Designing a minibinder against a bacterial cupin domain protein

A proline set between two cysteines marks one edge of the site on this bacterial cupin domain protein. The site continues across neighbouring loops and strands. All structures and effects described here come from computation, and none has been measured in the laboratory.

Target sequence: MPKAPAFVVAHLPDLPGTPCPCGTARRAFAEVESFPATVHLTEIAATAKVHYHKTLTETYVVQECDDDAFIELDGQAHPVRPGTAILISPGTRHRAVGKMKVIIFCTPKFDPNDEWFD

Starting minibinder, 92 residues: MSKIDELVKGLNPAARDLALDFIRAFILHLKLKGPNISEAEIREDAEYGVDSFRHNVAYYIEQGKPGFDPNEPYEVDLELMVEIGRELKARQ

Co-folded model of the target and the binder:
Amino acid sequence: MPKAPAFVVAHLPDLPGTPCPCGTARRAFAEVESFPATVHLTEIAATAKVHYHKTLTETYVVQECDDDAFIELDGQAHPVRPGTAILISPGTRHRAVGKMKVIIFCTPKFDPNDEWFD
Amino acid sequence: MSKIDELVKGLNPAARDLALDFIRAFILHLKLKGPNISEAEIREDAEYGVDSFRHNVAYYIEQGKPGFDPNEPYEVDLELMVEIGRELKARQ
Repeated sequence: MPKAPAFVVAHLPDLPGTPCPCGTARRAFAEVESFPATVHLTEIAATAKVHYHKTLTETYVVQECDDDAFIELDGQAHPVRPGTAILISPGTRHRAVGKMKVIIFCTPKFDPNDEWFD
Repeated sequence: MSKIDELVKGLNPAARDLALDFIRAFILHLKLKGPNISEAEIREDAEYGVDSFRHNVAYYIEQGKPGFDPNEPYEVDLELMVEIGRELKARQ
């Protein structure tokens, strides 16, 4: 087993952005093999198609959002505000609607192939 | 033919599926705001929906997703989207 580093520090806004259907994701700690998760800052500027994960659990922590922004969860609109946290288990159909900046904890590590549609 | 059907009629099947999905988001957005939504808010949400569709099409073209060919038109009429919003408001 590779040894866990004592610590790793990242400033998420400074990380390179990766395009996604909803906007731009900046993902930390993917390269830290001993860490079973990834931590993202996602700037959401567009709605994406409703999707779900078969393996990933995502925890959203809303940092900024428009007043009318919401997370659609299994077809229901759940309004958000700065500080809202949402645990999204595998199988839950979800998407962000409206502009927001969200920290996402992804466990296990983010896998772009674990995105499924109805 | 409904306004929704008219909005998507020029799109190939994959793009039509995507547009219909985004129309559902637009409708849900308006319903969350309720019957007192302003004309300006309807237009803002319609613009957000159309821009979201445009962004996702560009993303899928870049990814090489089947059904998303850079040589095809992917137009969604903003004014028709606004009209759909107005009709939704009137029924509330």

The binder's second helix runs past target residues K49, R95, F70 and D68. Its third helix faces the target's A45–T47 stretch and the loop holding that proline, P21. Each round alters the running best, initially the starting design, and is compared with it.

Round 1 makes two changes in the third helix, S52→Q and N56→V, and predicted affinity decreases sharply. Binder S52 hydrogen bonds to the backbone of target T47, and binder N56 to the backbones of P21 and T47. The variant has no reliable placement on the target. Glutamine may be too long and valine cannot make side-chain hydrogen bonds, but their effects are not separated.

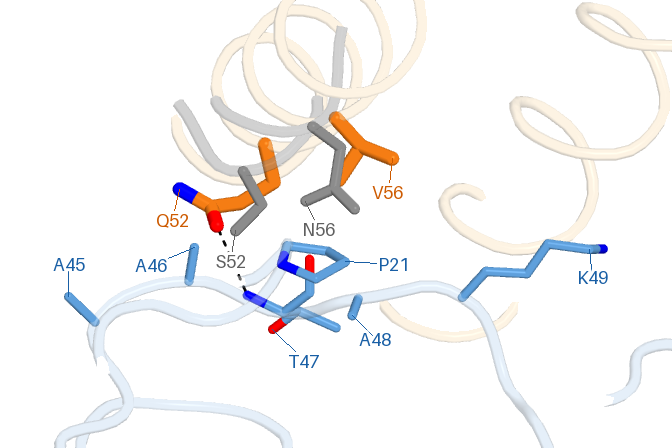
S52→Q and N56→V near target P21 and A45–K49, with old side chains gray, new ones orange and target residues blue. These views use one predicted model apiece and draw its polar contacts as dashes; the text follows the consensus of the predictions, so the two can differ.

Round 2 tries D21→Y in the second helix, which is expected to reduce affinity greatly. The aspartate lies against target K49 and forms a salt bridge with R95. No dependable bound model emerges with tyrosine, probably because a bulky, neutral ring is a poor substitute beside these positive residues.

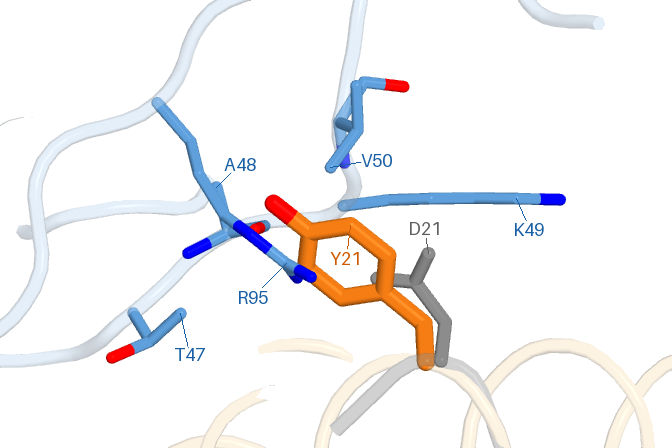
D21→Y, overlaid on the earlier pose, near target K49, V50 and R95.

With N56→D and Y59→D in round 3, computed binding goes down steeply. The binder gives up the amide that bonds to the target backbone and the ring that covers target P19, C20 and P21, and its position becomes uncertain. Aspartate can neither donate those hydrogen bonds nor supply a broad nonpolar face, so either change could be responsible.

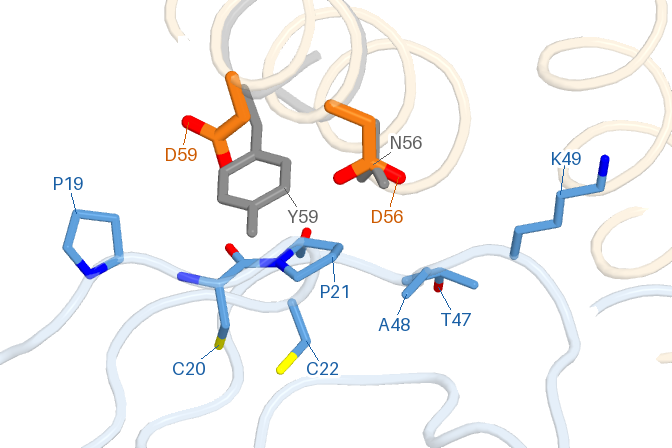
N56→D and Y59→D, overlaid on the earlier pose, near target P19–C22 and T47.

Round 4 introduces R91→Q in the fourth helix, and predicted affinity increases greatly. Neither arginine nor glutamine keeps a lasting contact with the target, so the contacts do not explain the gain. This variant becomes the running best.

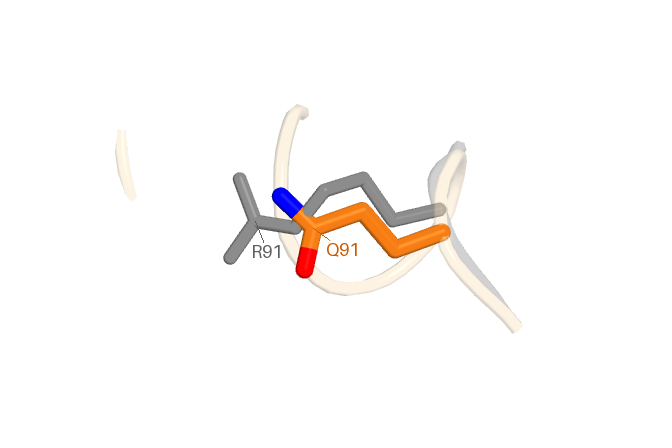
R91→Q, with no target residue near enough to be drawn.

In round 5, F22→Y makes the modelled interaction weaker. The binder's phenylalanine rests against target T47, A48 and K49. Tyrosine adds a hydrogen bond to the T47 backbone but loses the K49 contact, and binder Y48 loses its own bond to that backbone. The new hydroxyl apparently does not repay the cost of accommodating it.

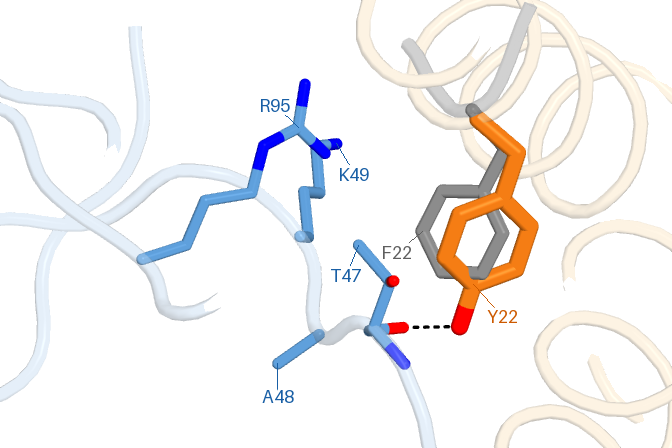
F22→Y beside target T47, A48 and K49.

Y59→F, the change in round 6, is predicted to impair binding. Both rings cover target P19, C20 and P21, so the contacts leave the decrease unexplained. Tyrosine is preferred even though its hydroxyl has no evident partner.

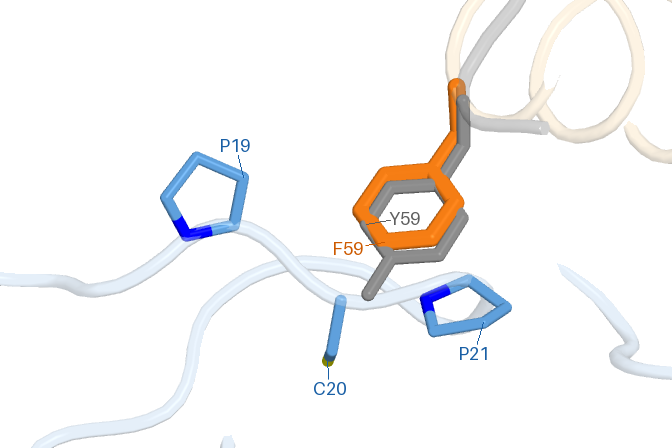
Y59→F beside target P19, C20 and P21.

Round 7 tests Y48→F, and computed binding goes down. The binder's ring still sits among target A45, A46, G98 and K99, but its hydrogen bonds to the T47 and G98 backbones disappear. This suggests that the hydroxyl usefully fastens the ring to the target's main chain.

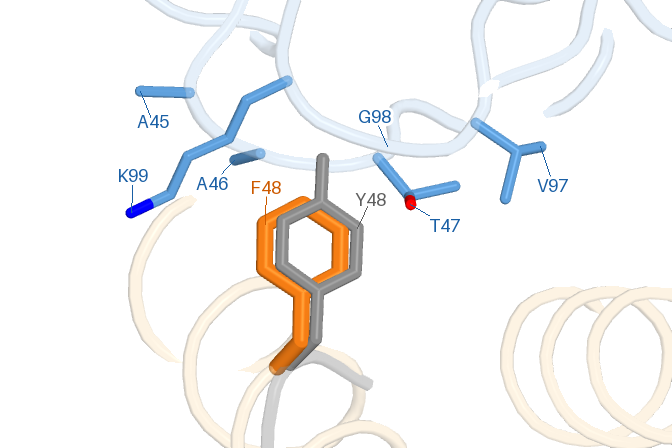
Y48→F among target A45–T47, G98 and K99.

For S52→F in round 8, predicted affinity decreases greatly. Serine fits close against target A46 and T47 and bonds to the T47 backbone, whereas the phenylalanine variant finds no convincing bound arrangement. Together with round 1, this suggests there is little room here for a larger side chain.

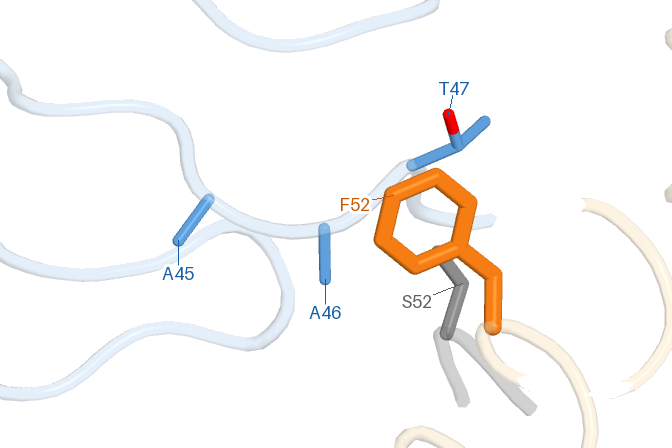
S52→F beside target A45, A46 and T47.

Round 9 brings R24→A, which leaves computed binding about the same. In the running best, this binder arginine forms a salt bridge with target E72 but also sits near the positive R95. Alanine only grazes R95, so an attraction and a repulsion vanish together and may cancel. Binder Y48 also loses its bond to T47. The running best keeps arginine.

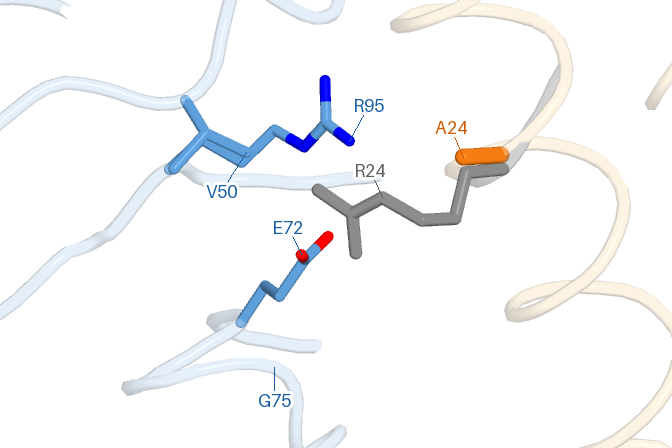
R24→A near target E72 and R95.

Round 10 pairs Y48→S with Y59→I, and the modelled interaction gets much weaker. Serine makes no sustained target contact, and isoleucine reaches only P21 of its loop. Binder S52 also loses contact with target A46, and binder H55 its bond to the P21 backbone. Removing both rings seems to loosen the third helix, though each change's share is unknown.

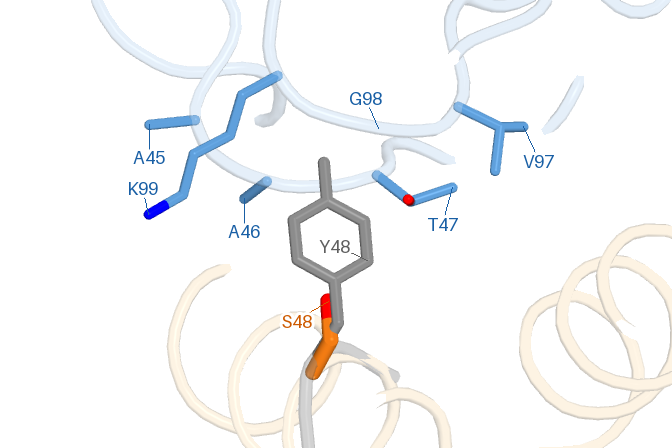
Y48→S near target A45–T47, G98 and K99.

K33→N in round 11 is expected to reduce affinity substantially. The binder's lysine lies along target D68 and forms a salt bridge with it, while the shorter, neutral asparagine hardly reaches it. Further away, binder Y48 loses its bond to T47 and binder Y59 its contact with P19. Losing the hold on D68 may unsettle the wider interface.

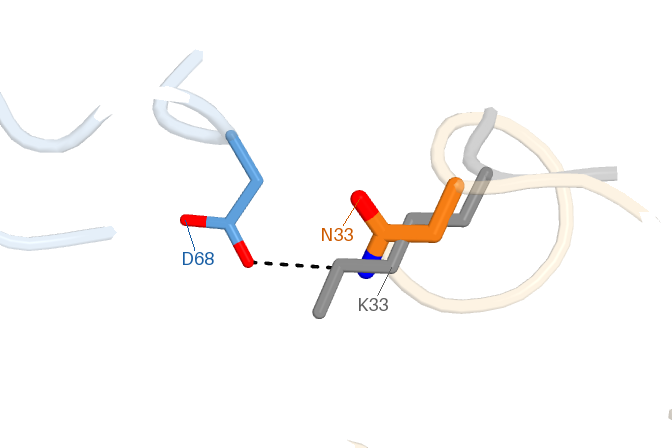
K33→N beside target D68.

After H29→L and R54→K in round 12, computed binding goes far down. The binder's histidine hydrogen bonds to both the side chain and backbone of target D68 and touches F70 and V97. Leucine retains only the F70 contact. Binder position 54 has no persistent target contact in either form, which makes H29→L the likelier cause, although it is not tested alone.

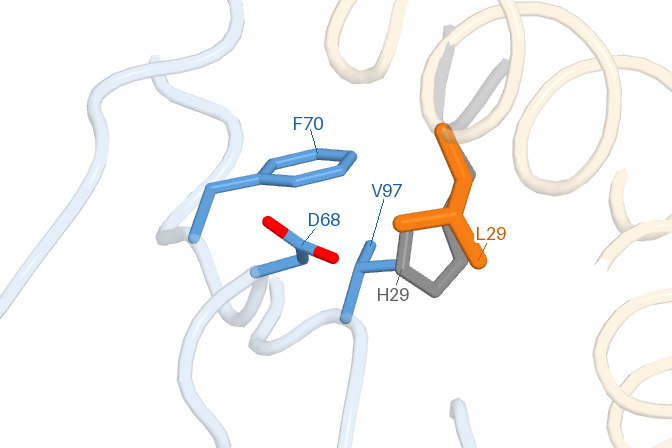
H29→L near target D68, F70 and V97.

Round 13 makes L32→P, with little effect on predicted affinity. Leucine touches target F70 and P79, and proline has no regular contact. Binder H29 and Y48 also lose their bonds to the D68 and T47 backbones, respectively. Since proline tends to disrupt helices as well, the tolerance suggests that this leucine contributes little. The running best is unchanged.

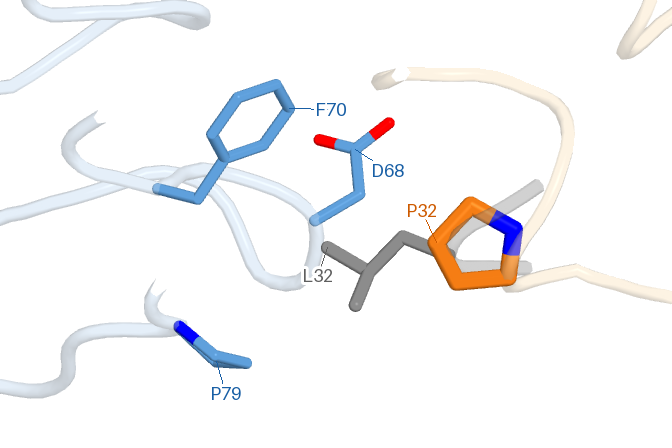
L32→P near target D68, F70 and P79.

G49→E in round 14 is expected to enhance affinity. Glycine offers the target no stable contact, whereas glutamate reaches from the third helix to lie against target T47 and hydrogen bond with it. That new contact, perhaps helped by a steadier helix, appears to outweigh the loss of binder Y48's bond to T47 and some contact between binder H29 and target D68. The change is carried forward.

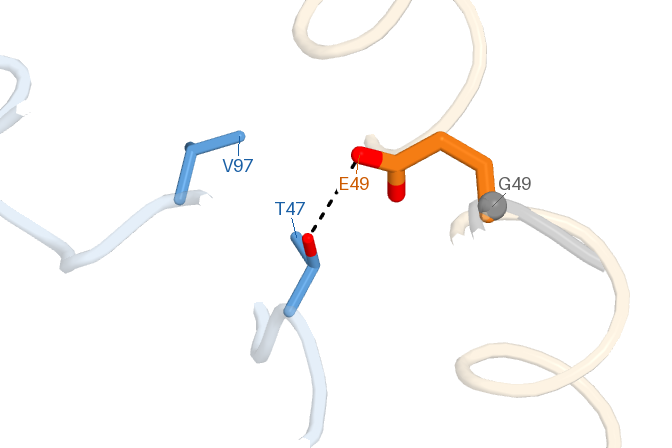
G49→E near target T47 and V97.

Round 15 combines F22→L and L32→S, and the modelled interaction gets stronger. Leucine 22 keeps contact with target T47 but not A48, serine 32 only brushes F70 and A77, and binder N56 no longer rests against P21. These reduced contacts do not explain the improvement, and neither change can be credited alone. Both join the running best.

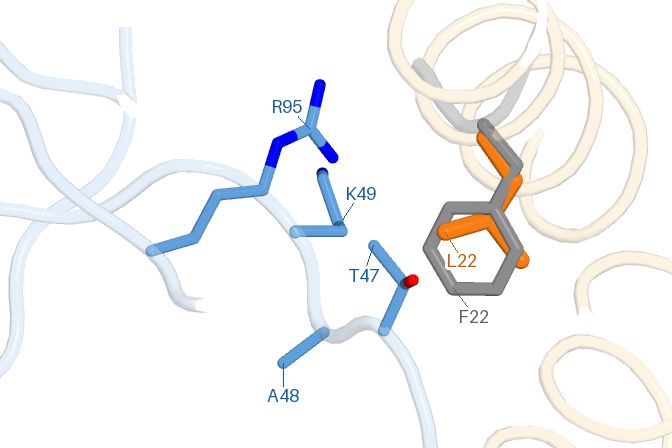
F22→L near target T47, A48 and K49.

With H29→R in round 16, predicted affinity stays roughly level. Arginine replaces the histidine's hydrogen bonds to target D68 with a salt bridge and still touches F70 and V97, while binder E49 sits less closely against T47. Unlike leucine in round 12, it keeps a polar link to D68, which may be why it is tolerated. The running best retains histidine.

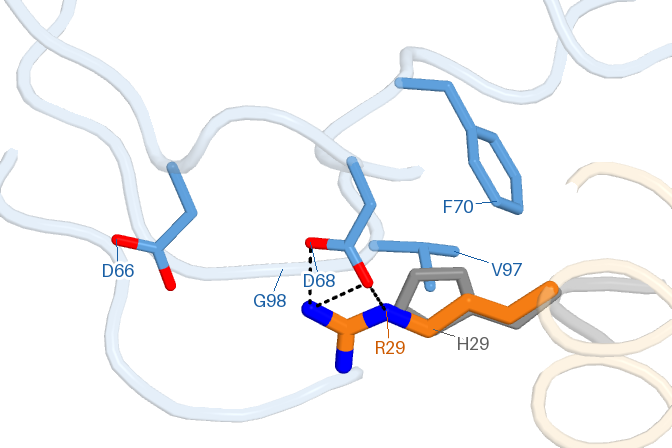
H29→R near target D68, F70 and V97.

Round 17 tries K33→Q, and computed binding is essentially unchanged. Glutamine still lies along target D68 and makes a hydrogen bond in place of the salt bridge. It is one carbon longer than the asparagine of round 11, so reach appears to matter more than charge. The change is not adopted.

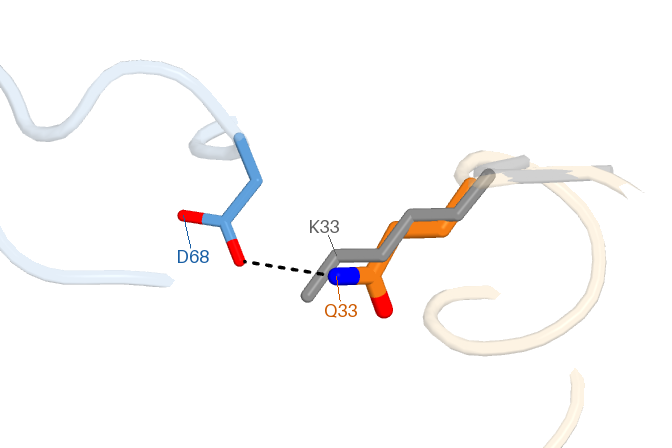
K33→Q beside target D68.

The best design overall is the round 15 variant, carrying F22→L, L32→S, G49→E and R91→Q. Its interface is modelled with confidence, and its predicted affinity is much higher than that of the starting design.

Final sequence: MSKIDELVKGLNPAARDLALDLIRAFILHLKSKGPNISEAEIREDAEYEVDSFRHNVAYYIEQGKPGFDPNEPYEVDLELMVEIGRELKAQQ

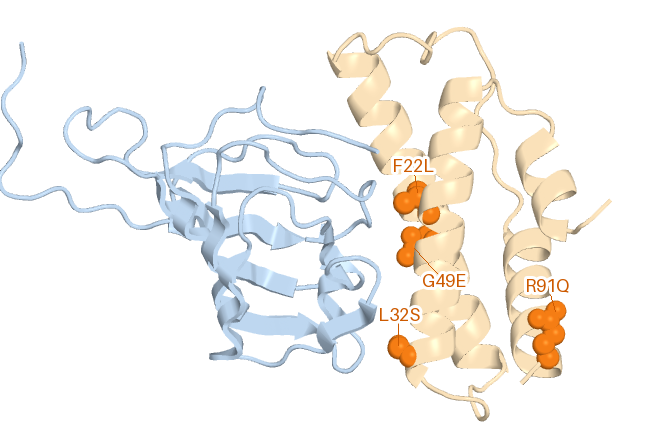
The final complex, with the target pale blue, the binder pale orange and the side chains that differ from the start as orange spheres.

The predictions favor a binder whose third helix meets the target's loops with aromatic rings and hydrogen bonds to the backbone. That means tyrosine at binder position 48 beside target G98, a small serine at 52 against T47, and tyrosine at 59 over P19–P21. Glutamate at 49 adds a useful contact with T47. Binder H55 and N56 also bond to the target backbone, though neither is tested alone.

On the second helix, the predictions favor aspartate at binder position 21 for target K49 and R95, and polar side chains long enough to engage D68: histidine or arginine at 29, and lysine or glutamine at 33. Positions 24 and 32 appear tolerant. Leucine at 22 with serine at 32, and glutamine at 91, are favored for reasons the contacts do not reveal. The changes to avoid are bulk at 52, tyrosine at 21 or 22, a shortened side chain at 33, and loss of the hydroxyl at 48 or 59.